The target is a secreted protein from Streptomyces, or possibly one domain of it.

Target sequence: MNWRDSRSWTESWDWGDAPAWAAFVLAALALWISIRAQRDGRRSADAAEKSGTAAEASVEEARLSRMASERSATVAEETLADQRREAAARRTVEEEASRPRPEFRIERSGRQGFRLRNAGTGPATGITVSDRGRSYTMDRIVDLTLQPGDAKAFMMLGTAGQPIPGTLYLTWDGQSEEVPVAIPDF

Starting minibinder sequence: SARELLEDAKDYFDEVGNPDEAEEFFEDFEEFLRILLRNNEISEEEMEELLEEFREFLRERARR

Predicted starting complex, target first:
């Protein structure tokens, strides 16, 4: 099996893009491969077919055929288990990708005017812009709720000692780790 | 420059401002100017001029 899914977290900046779910698939495949047991098939062809009975040759051929069938069934079971695991992993990835999720972008509406837009597919509540970077802000965003497509305006003051940052950091309900959001150049 | 800040604040208010919140908006603008004064980026006289201009701007918008 040569499943070369991209392993890169290729700096996919969208949560739910292929790089994120590819890691789940790769982890599942790696685990399955490490569990795989060694298989040995032995064929025993004996010189016992010296003018022996055709019945003995027939019995030995039936026995070898049965052993080959058992190996084929084992391989089929392992292949089916692999296909089931892959299908389950794909279903999980498709389910996660289809879930509504907020996604934030900052739009500039002037030199110091901005809008925080929920460009995603799901609402977010408790949206708070971290004070990281420490630019003074009018209409600070704290505990904000944004439906998909909605935006909230705010204004930041840039000074020589504290310029407007290039990135703001957001948290919201369900996302306590700060998520960086770039401020577009003018 | 502080003059640019005044114009940006006017544009911001015209775009998204709520007239019922004009006093709050004025207080926020005043705080911006105080930060600039504290950083020695404007003088007290400049701050007073800009505040008066912004107050007049808000008063004009209230008459609409």
């Amino acid at each position: 099996m040569n499943w070369r899914d991209s392993r890169s977290w290729t700096e996919s900046w969208d949560w739910g893009d292929a790089p994120a779910w590819a890691a789940f698939v790769l982890a599942a495949l790696a685990l399955w491969i490490s569990i795989r047991a060694q298989r040995d098939g032995r064929r025993s062809a004996d010189a016992a077919e010296k003018s022996g009975t055709a019945a003995e040759a027939s019995v030995e051929e039936a026995r070898l055929s049965r052993m080959a069938s058992e190996r084929s069934a084992t391989v089929a079971e392992e292949t089916l288990a692999d296909q089931r695991r892959e299908a389950a992993a794909r279903r999980t990835v498709e389910e996660e990708a289809s879930r509504p999720r907020p996604e934030f972008r900052i739009e500039r509406s002037g030199r110091q005017g901005f809008r925080l837009r929920n460009a995603g597919t799901g609402p977010a509540t408790g949206i708070t812009v971290s004070d990281r970077g420490r630019s003074y802000t009018m209409d600070r965003i704290v505990d904000l709720t944004l439906q998909p497509g909605d935006a909230k305006a705010f204004m930041m003051l840039g000074t020589a000692g504290q310029p407007i940052p290039g990135t703001l950091y957001l948290t919201w309900d369900g996302q306590s780790e700060e998520v960086p959001v770039a401020i577009p150049d003018f | 420059s502080a003059r640019e800040l005044l114009e940006d604040a006017k544009d911001y208010f015209d775009e998204v401002g709520n007239p019922d919140e004009a006093e709050e908006f004025f207080e926020d603008f005043e705080e911006f100017l105080r930060i600039l004064l504290r950083n020695n980026e404007i003088s007290e006289e400049e701050m007073e001029e800009l505040l008066e201009e912004f107050r007049e701007f808000l008063r004009e918008r209230a008459r609409r």

All structures here are predicted, and every binding outcome is computed from them rather than measured.

## Round 1: Phe32Leu

The starting design has no reliably placed complex, so the contacts of its helix 2 residue Phe32 are unknown. With Phe32Leu, binding to the target drops, per the model. The variant cannot be placed either, so no contact explains the decline.

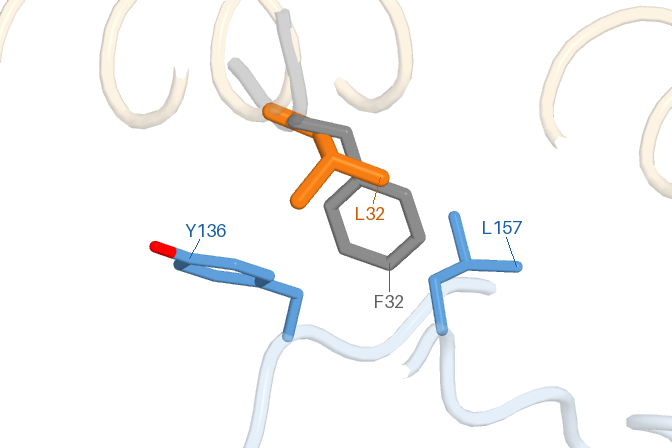
Phe32Leu near target Tyr136 and Leu157, with the old binder overlaid on the new pose (old side chain gray, new one orange, target residues blue). Dashes in these pictures mark polar contacts in a single prediction; the description keeps to bonds found in a majority of the models.

## Round 2: Glu15Tyr/Phe29Tyr/Glu41Leu

These substitutions fall in the binder's helix 1, helix 2 and a loop, respectively, again without known contacts. In predicted binding, the advantage goes to the running best, still the starting design. The variant's position remains uncertain, leaving the cause open.

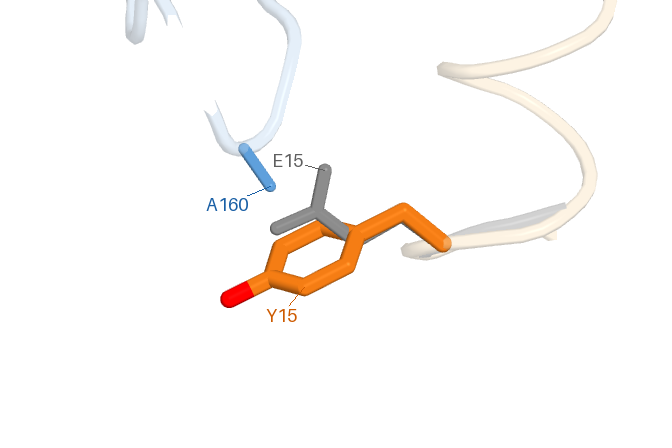
Glu15Tyr near target Ala160, with the old binder overlaid on the new pose.

## Round 3: Ala9Val

Binder Ala9, in helix 1, has no established partner. The Ala9Val substitution greatly enhances predicted affinity and gives a new running best. The binder now settles into a defined position, with Val9 against target Met155. Valine's extra carbons probably supply a hydrophobic contact that alanine is too short to make well.

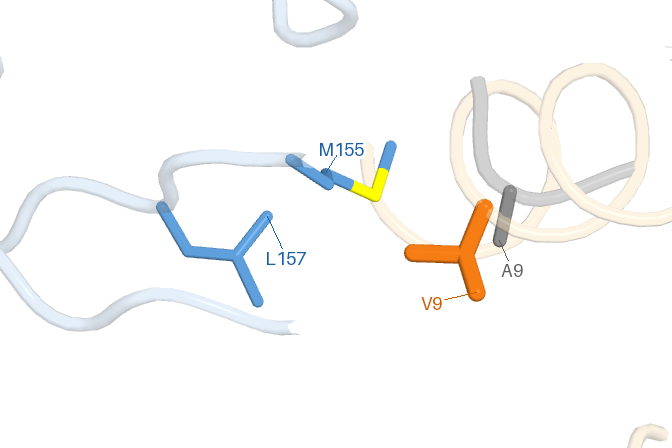
Ala9Val with target Met155 and Leu157.

## Round 4: Asp28Ile/Phe32Trp

In binder helix 2, Asp28 makes a backbone hydrogen bond to target Tyr136 and touches Met138, while Phe32 rests on target Tyr136, Leu157, Gly158 and Thr159. Relative to the running best, Asp28Ile/Phe32Trp seems to disfavor complex formation in the model.

Ile28 keeps the methionine contact but loses the hydrogen bond, Trp32 shifts toward target Met138 and Met155, and binder Glu31 lets go of target Tyr136. The bulky indole may displace the helix, though either substitution could be responsible.

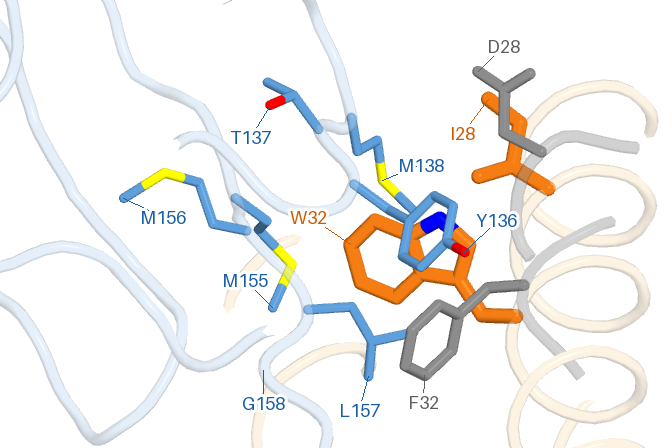
Asp28Ile/Phe32Trp with target residues including Tyr136, Met138, Met155 and Leu157.

## Round 5: Ile35His

Binder Ile35, in helix 2, leans on target Tyr136. The computed verdict on Ile35His is strongly detrimental. The complex is no longer well defined, suggesting that polar histidine is a poor replacement for an aliphatic surface against this ring.

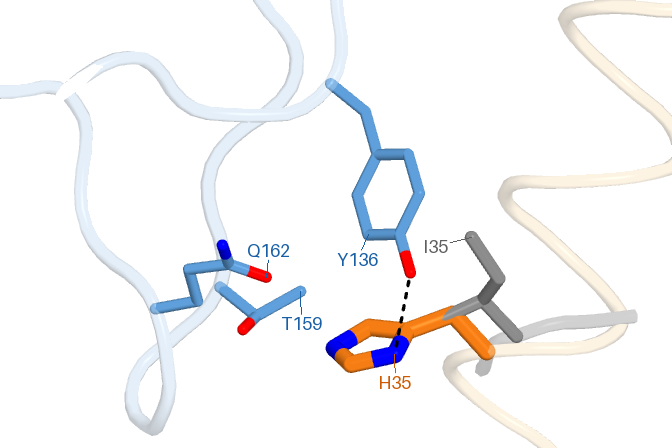
Ile35His with target Tyr136, Thr159 and Gln162.

## Round 6: Glu4Tyr/Glu41Gln

Binder Glu4, in helix 1, grazes target Arg111. The binder's loop residue Glu41 lies against target Thr159 and Ala160, hydrogen bonding to the latter's backbone. With Glu4Tyr/Glu41Gln, modelled binding drops sharply.

Tyr4 finds no lasting partner, Gln41 only brushes Thr159, and binder Asp28 loses its bond to target Tyr136. A loosened loop is a plausible cause, but the pairing prevents a firm assignment.

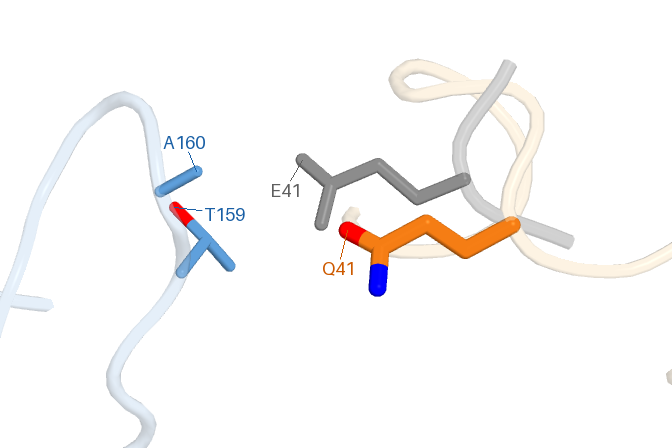
Glu41Gln with target Thr159 and Ala160.

## Round 7: Val9Asn/Phe25Leu

Binder Val9 contacts target Met155, and Phe25 in helix 2 covers target Met138 and Asp139. Against Val9Asn/Phe25Leu, the running best has a large advantage in predicted binding. The variant has no dependable placement. Making one side chain polar and shrinking the other probably undermines packing over the methionines.

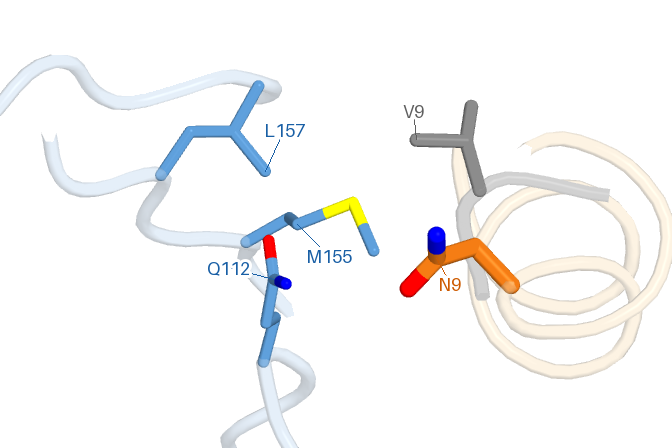
Val9Asn, overlaid on the earlier design's pose, with target Gln112, Met155 and Leu157.

## Round 8: Val16Tyr/Glu21Lys/Asp28Glu

Binder Val16, in helix 1, touches target Ala153. The binder's loop residue Glu21 sits near the like-charged target Asp139, and its Asp28 engages target Tyr136 and Met138. The triple substitution enhances predicted affinity and is carried forward.

Tyr16 retains Ala153, reaches target Arg115 and Ser109, and hydrogen bonds to the serine, although binder Glu15 loses its salt bridge to Arg115. Lys21 has no consistent contact but removes a likely repulsion. Glu28 keeps the old contacts and adds a hydrogen bond to the Asp139 backbone, despite approaching that residue's charge. Any of the three could contribute.

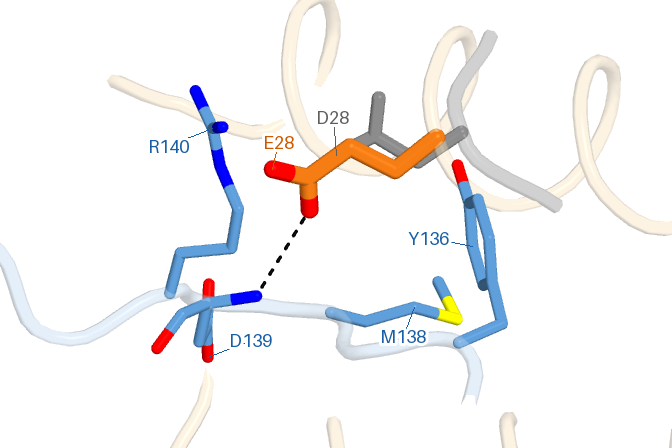
Asp28Glu with target Tyr136, Met138, Asp139 and Arg140.

## Round 9: Val9Ala/Tyr16Val

Two binder residues revert: Val9, which meets target Met155, and Tyr16, which spans target Ser109, Arg115 and Ala153. Relative to the running best, the pair seems to strongly disfavor the predicted complex.

Ala9 scarcely reaches Met155, and Val16 retains only Ala153. Binder Glu4 and Glu15 gain salt bridges while Asp8 loses one. The new ion pairs apparently cannot make up for the lost contacts.

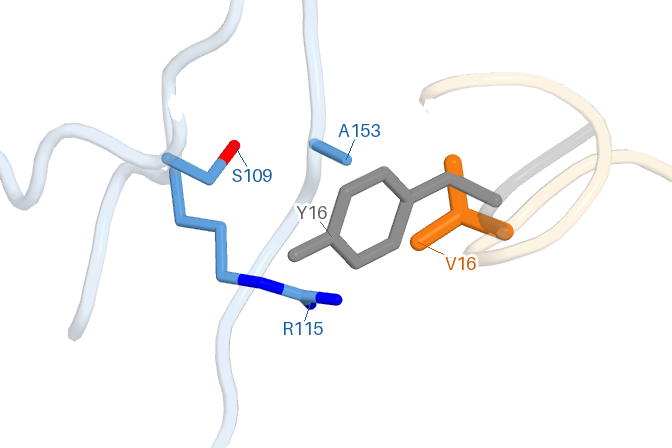
Tyr16Val with target Ser109, Arg115 and Ala153.

## Round 10: Tyr12Trp/Tyr16His/Phe29Leu

Binder Tyr12, in helix 1, nestles among target Asp139, Ala153, Phe154 and Met155, hydrogen bonding to Asp139 and the backbones of Ala153 and Phe154. Binder Tyr16 covers target Ser109, Arg115 and Ala153, and binder Phe29 meets target Met138. The computed verdict on this variant is strongly detrimental.

Trp12 preserves the packing but only the hydrogen bond to Phe154. His16 holds only Ala153, and Leu29 hardly reaches Met138. Aromatic character alone may not replace tyrosine's shape and hydroxyl, though the three effects are entangled.

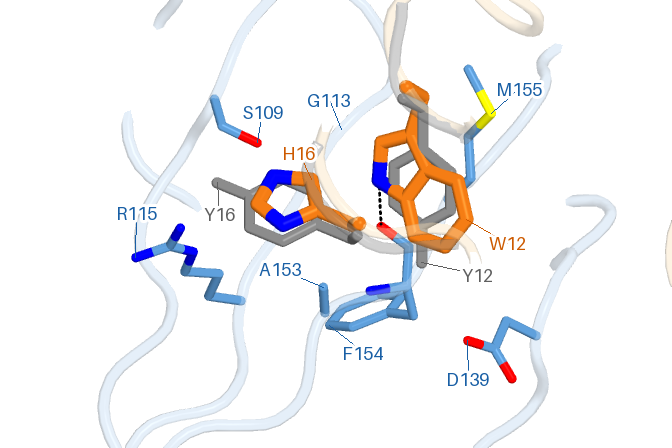
Tyr12Trp/Tyr16His with target residues including Ser109, Arg115, Asp139, Ala153 and Phe154.

## Round 11: Tyr16Thr/Glu28Asp

This round shortens binder Tyr16, which reaches from target Ala153 to Ser109 and Arg115, and binder Glu28, which engages target Tyr136, Met138 and Asp139. Binding falls steeply, per the model.

Thr16 touches only Ala153, Asp28 lacks the bond to the Asp139 backbone, and binder Phe29 leaves Met138. Lost reach at either position could explain this.

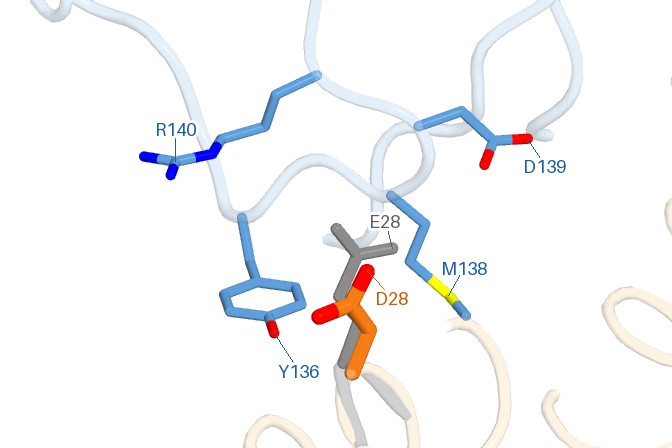
Glu28Asp with target Tyr136, Met138, Asp139 and Arg140.

## Round 12: Tyr16Thr

Now binder Tyr16, with the same three partners, changes alone. In predicted binding, the advantage goes to the running best. Thr16 keeps target Ala153 but misses Ser109 and Arg115, supporting a role for tyrosine's long ring and hydroxyl. The decline is smaller than in round 11, which suggests that binder Glu28 also helps.

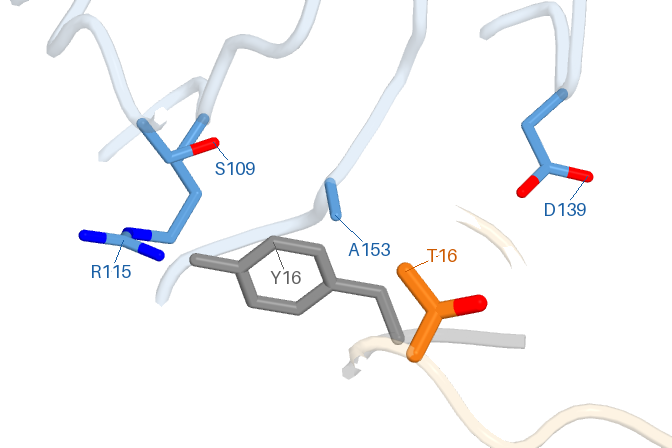
Tyr16Thr with target Ser109, Arg115, Asp139 and Ala153.

## Round 13: Glu4Tyr/Tyr12Ile/Glu15Leu

In binder helix 1, Glu4 and Glu15 merely skim target Arg111 and Ser109, respectively, whereas Tyr12 bonds to target Asp139, Ala153 and Phe154. The triple substitution greatly reduces predicted affinity. No reliable arrangement remains. Losing Tyr12's network is the likeliest cause, although it is not tested alone.

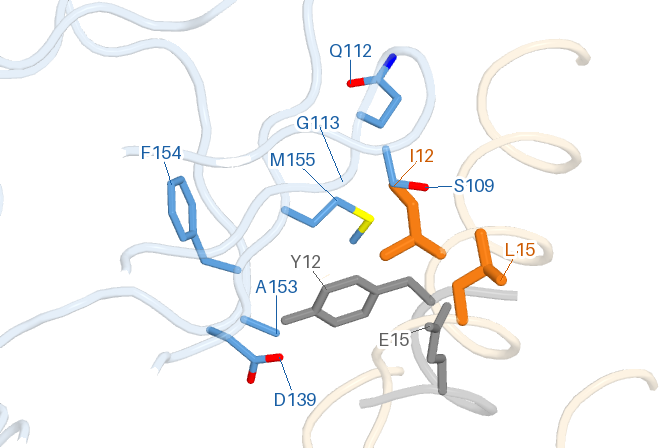
Tyr12Ile/Glu15Leu with target residues including Ser109, Asp139, Ala153, Phe154 and Met155.

## Round 14: Val9Lys/Leu36Val

Binder Val9 sits on target Met155, while Leu36 in helix 2 just reaches target Thr159. Relative to the running best, Val9Lys/Leu36Val seems to strongly disfavor complex formation in the model. The binder again loses its defined position, plausibly because burying a charged lysine against methionine is costly.

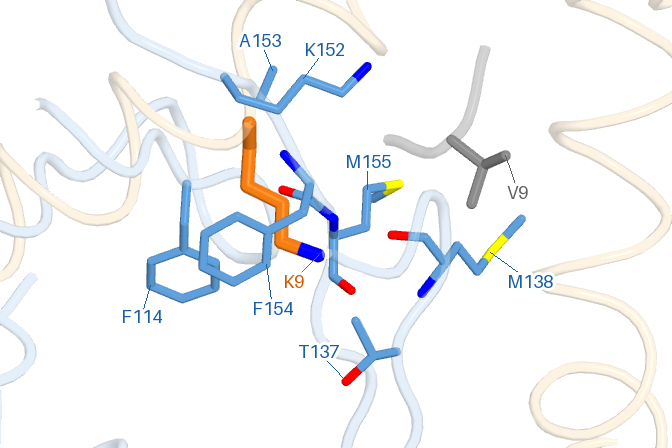
Val9Lys, overlaid on the earlier design's pose, with target residues including Met138, Phe154 and Met155.

## Round 15: Leu5His/Phe25Ser

Binder Leu5, in helix 1, contacts target Leu157, and binder Phe25 covers target Met138 and Asp139. The computed verdict on Leu5His/Phe25Ser is inconsequential, so the running best stays.

His5 hydrogen bonds to target Gln112 and the Gly158 backbone, while Ser25 only grazes Met138. A gain at position 5 may offset a loss at 25, or neither may matter much.

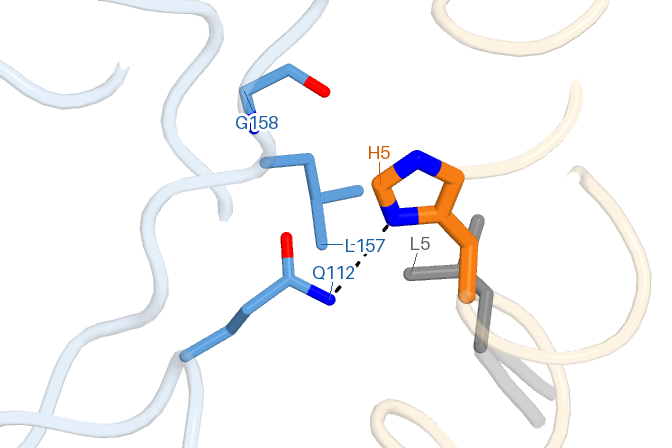
Leu5His with target Gln112, Leu157 and Gly158.

## Round 16: Val9Leu/Glu41Lys

Binder Val9 rests on target Met155, and binder Glu41 now only brushes target Thr159 and Ala160. With Val9Leu/Glu41Lys, modelled binding drops sharply.

Leu9 touches both target Met138 and Met155, and Lys41 skims target Gly161. However, binder Tyr16 stops packing against target Ser109 and Arg115, and binder Glu28 loses its bond to target Tyr136. Leucine may wedge the surfaces apart, though the charge reversal could also be to blame.

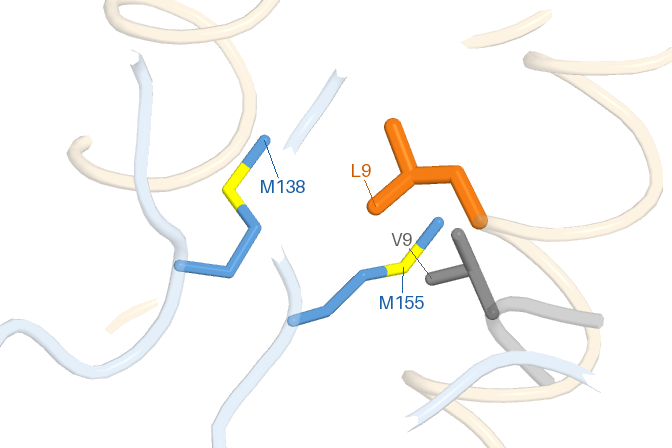
Val9Leu with target Met138 and Met155.

## Round 17: Glu4Phe/Leu5Tyr

Binder Glu4 lightly touches target Arg111, and binder Leu5 lies against target Leu157. Between Glu4Phe/Leu5Tyr and the running best, predicted binding favors the variant, and both substitutions are carried forward.

Tyr5 keeps Leu157, adds packing against target Gln112 and hydrogen bonds to the target's Gly158 backbone. Phe4 stays peripheral. Binder Val9 also gains target Met138, and binder Glu31 forms a salt bridge with target Arg140. Tyr5's mix of packing and hydrogen bonding is a plausible explanation, but neither substitution is isolated.

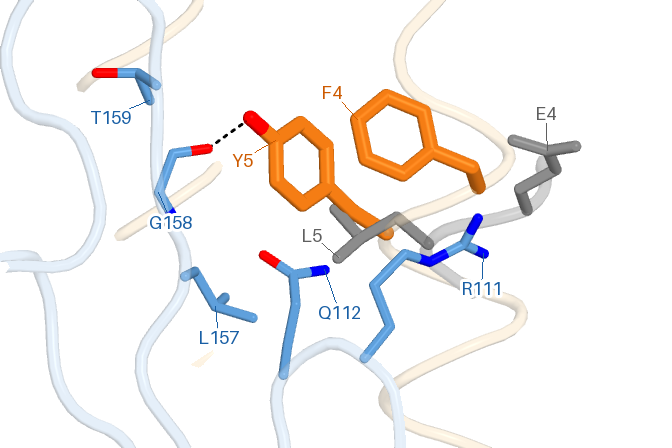
Glu4Phe/Leu5Tyr with target Arg111, Gln112, Leu157, Gly158 and Thr159.

## Round 18: Asn39Glu

Binder Asn39, in helix 2, has no persistent target contact. The Asn39Glu substitution is about neutral for predicted affinity and is not kept. Glu39 likewise finds no partner, which probably explains the indifference.

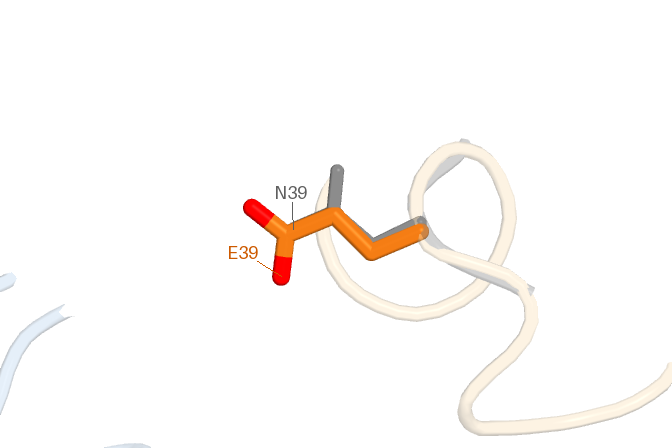
Asn39Glu, with no target residue close enough to draw.

## What the predictions favor

The overall best design is Glu4Phe/Leu5Tyr/Ala9Val/Val16Tyr/Glu21Lys/Asp28Glu, with a confidently modelled interface and far better predicted binding than the start.

Final sequence: SARFYLEDVKDYFDEYGNPDKAEEFFEEFEEFLRILLRNNEISEEEMEELLEEFREFLRERARR

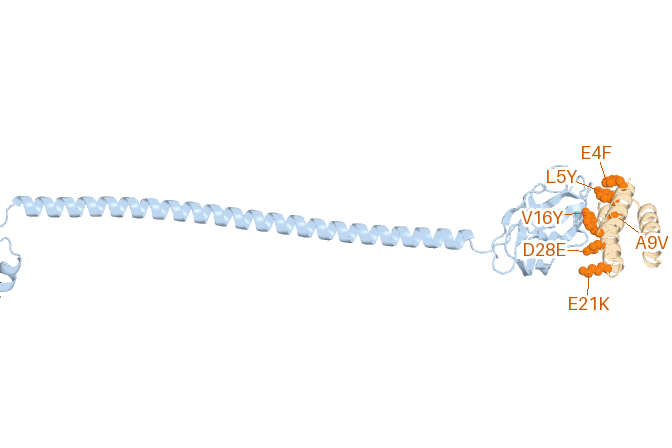
The final complex, with the target pale blue, the binder pale orange and side chains that differ from the start as orange spheres.

On binder helix 1, the predictions favor a compact hydrophobic valine at position 9, over target Met138 and Met155, flanked by tyrosines that both pack and hydrogen bond. Tyr5 meets target Gln112, Leu157 and Gly158; Tyr12 meets target Asp139 and the Ala153 to Met155 strand; and Tyr16 reaches target Ser109 and Arg115. Binder Asp8 adds a salt bridge to target Arg111.

On helix 2, they favor nonpolar Phe32 and Ile35 against target Tyr136, and a glutamate at 28 long enough to reach the target's Asp139 backbone. Binder Glu31 pairs with target Arg140. Binder Phe25 and Phe29 cover target Met138, although neither is shown to be essential.

The predictions argue against histidine at binder position 35 and a short side chain at 16. With less certainty, because the substitutions come in groups, they also discourage polar, charged or larger residues at 9, replacing Tyr12, and tryptophan at 32.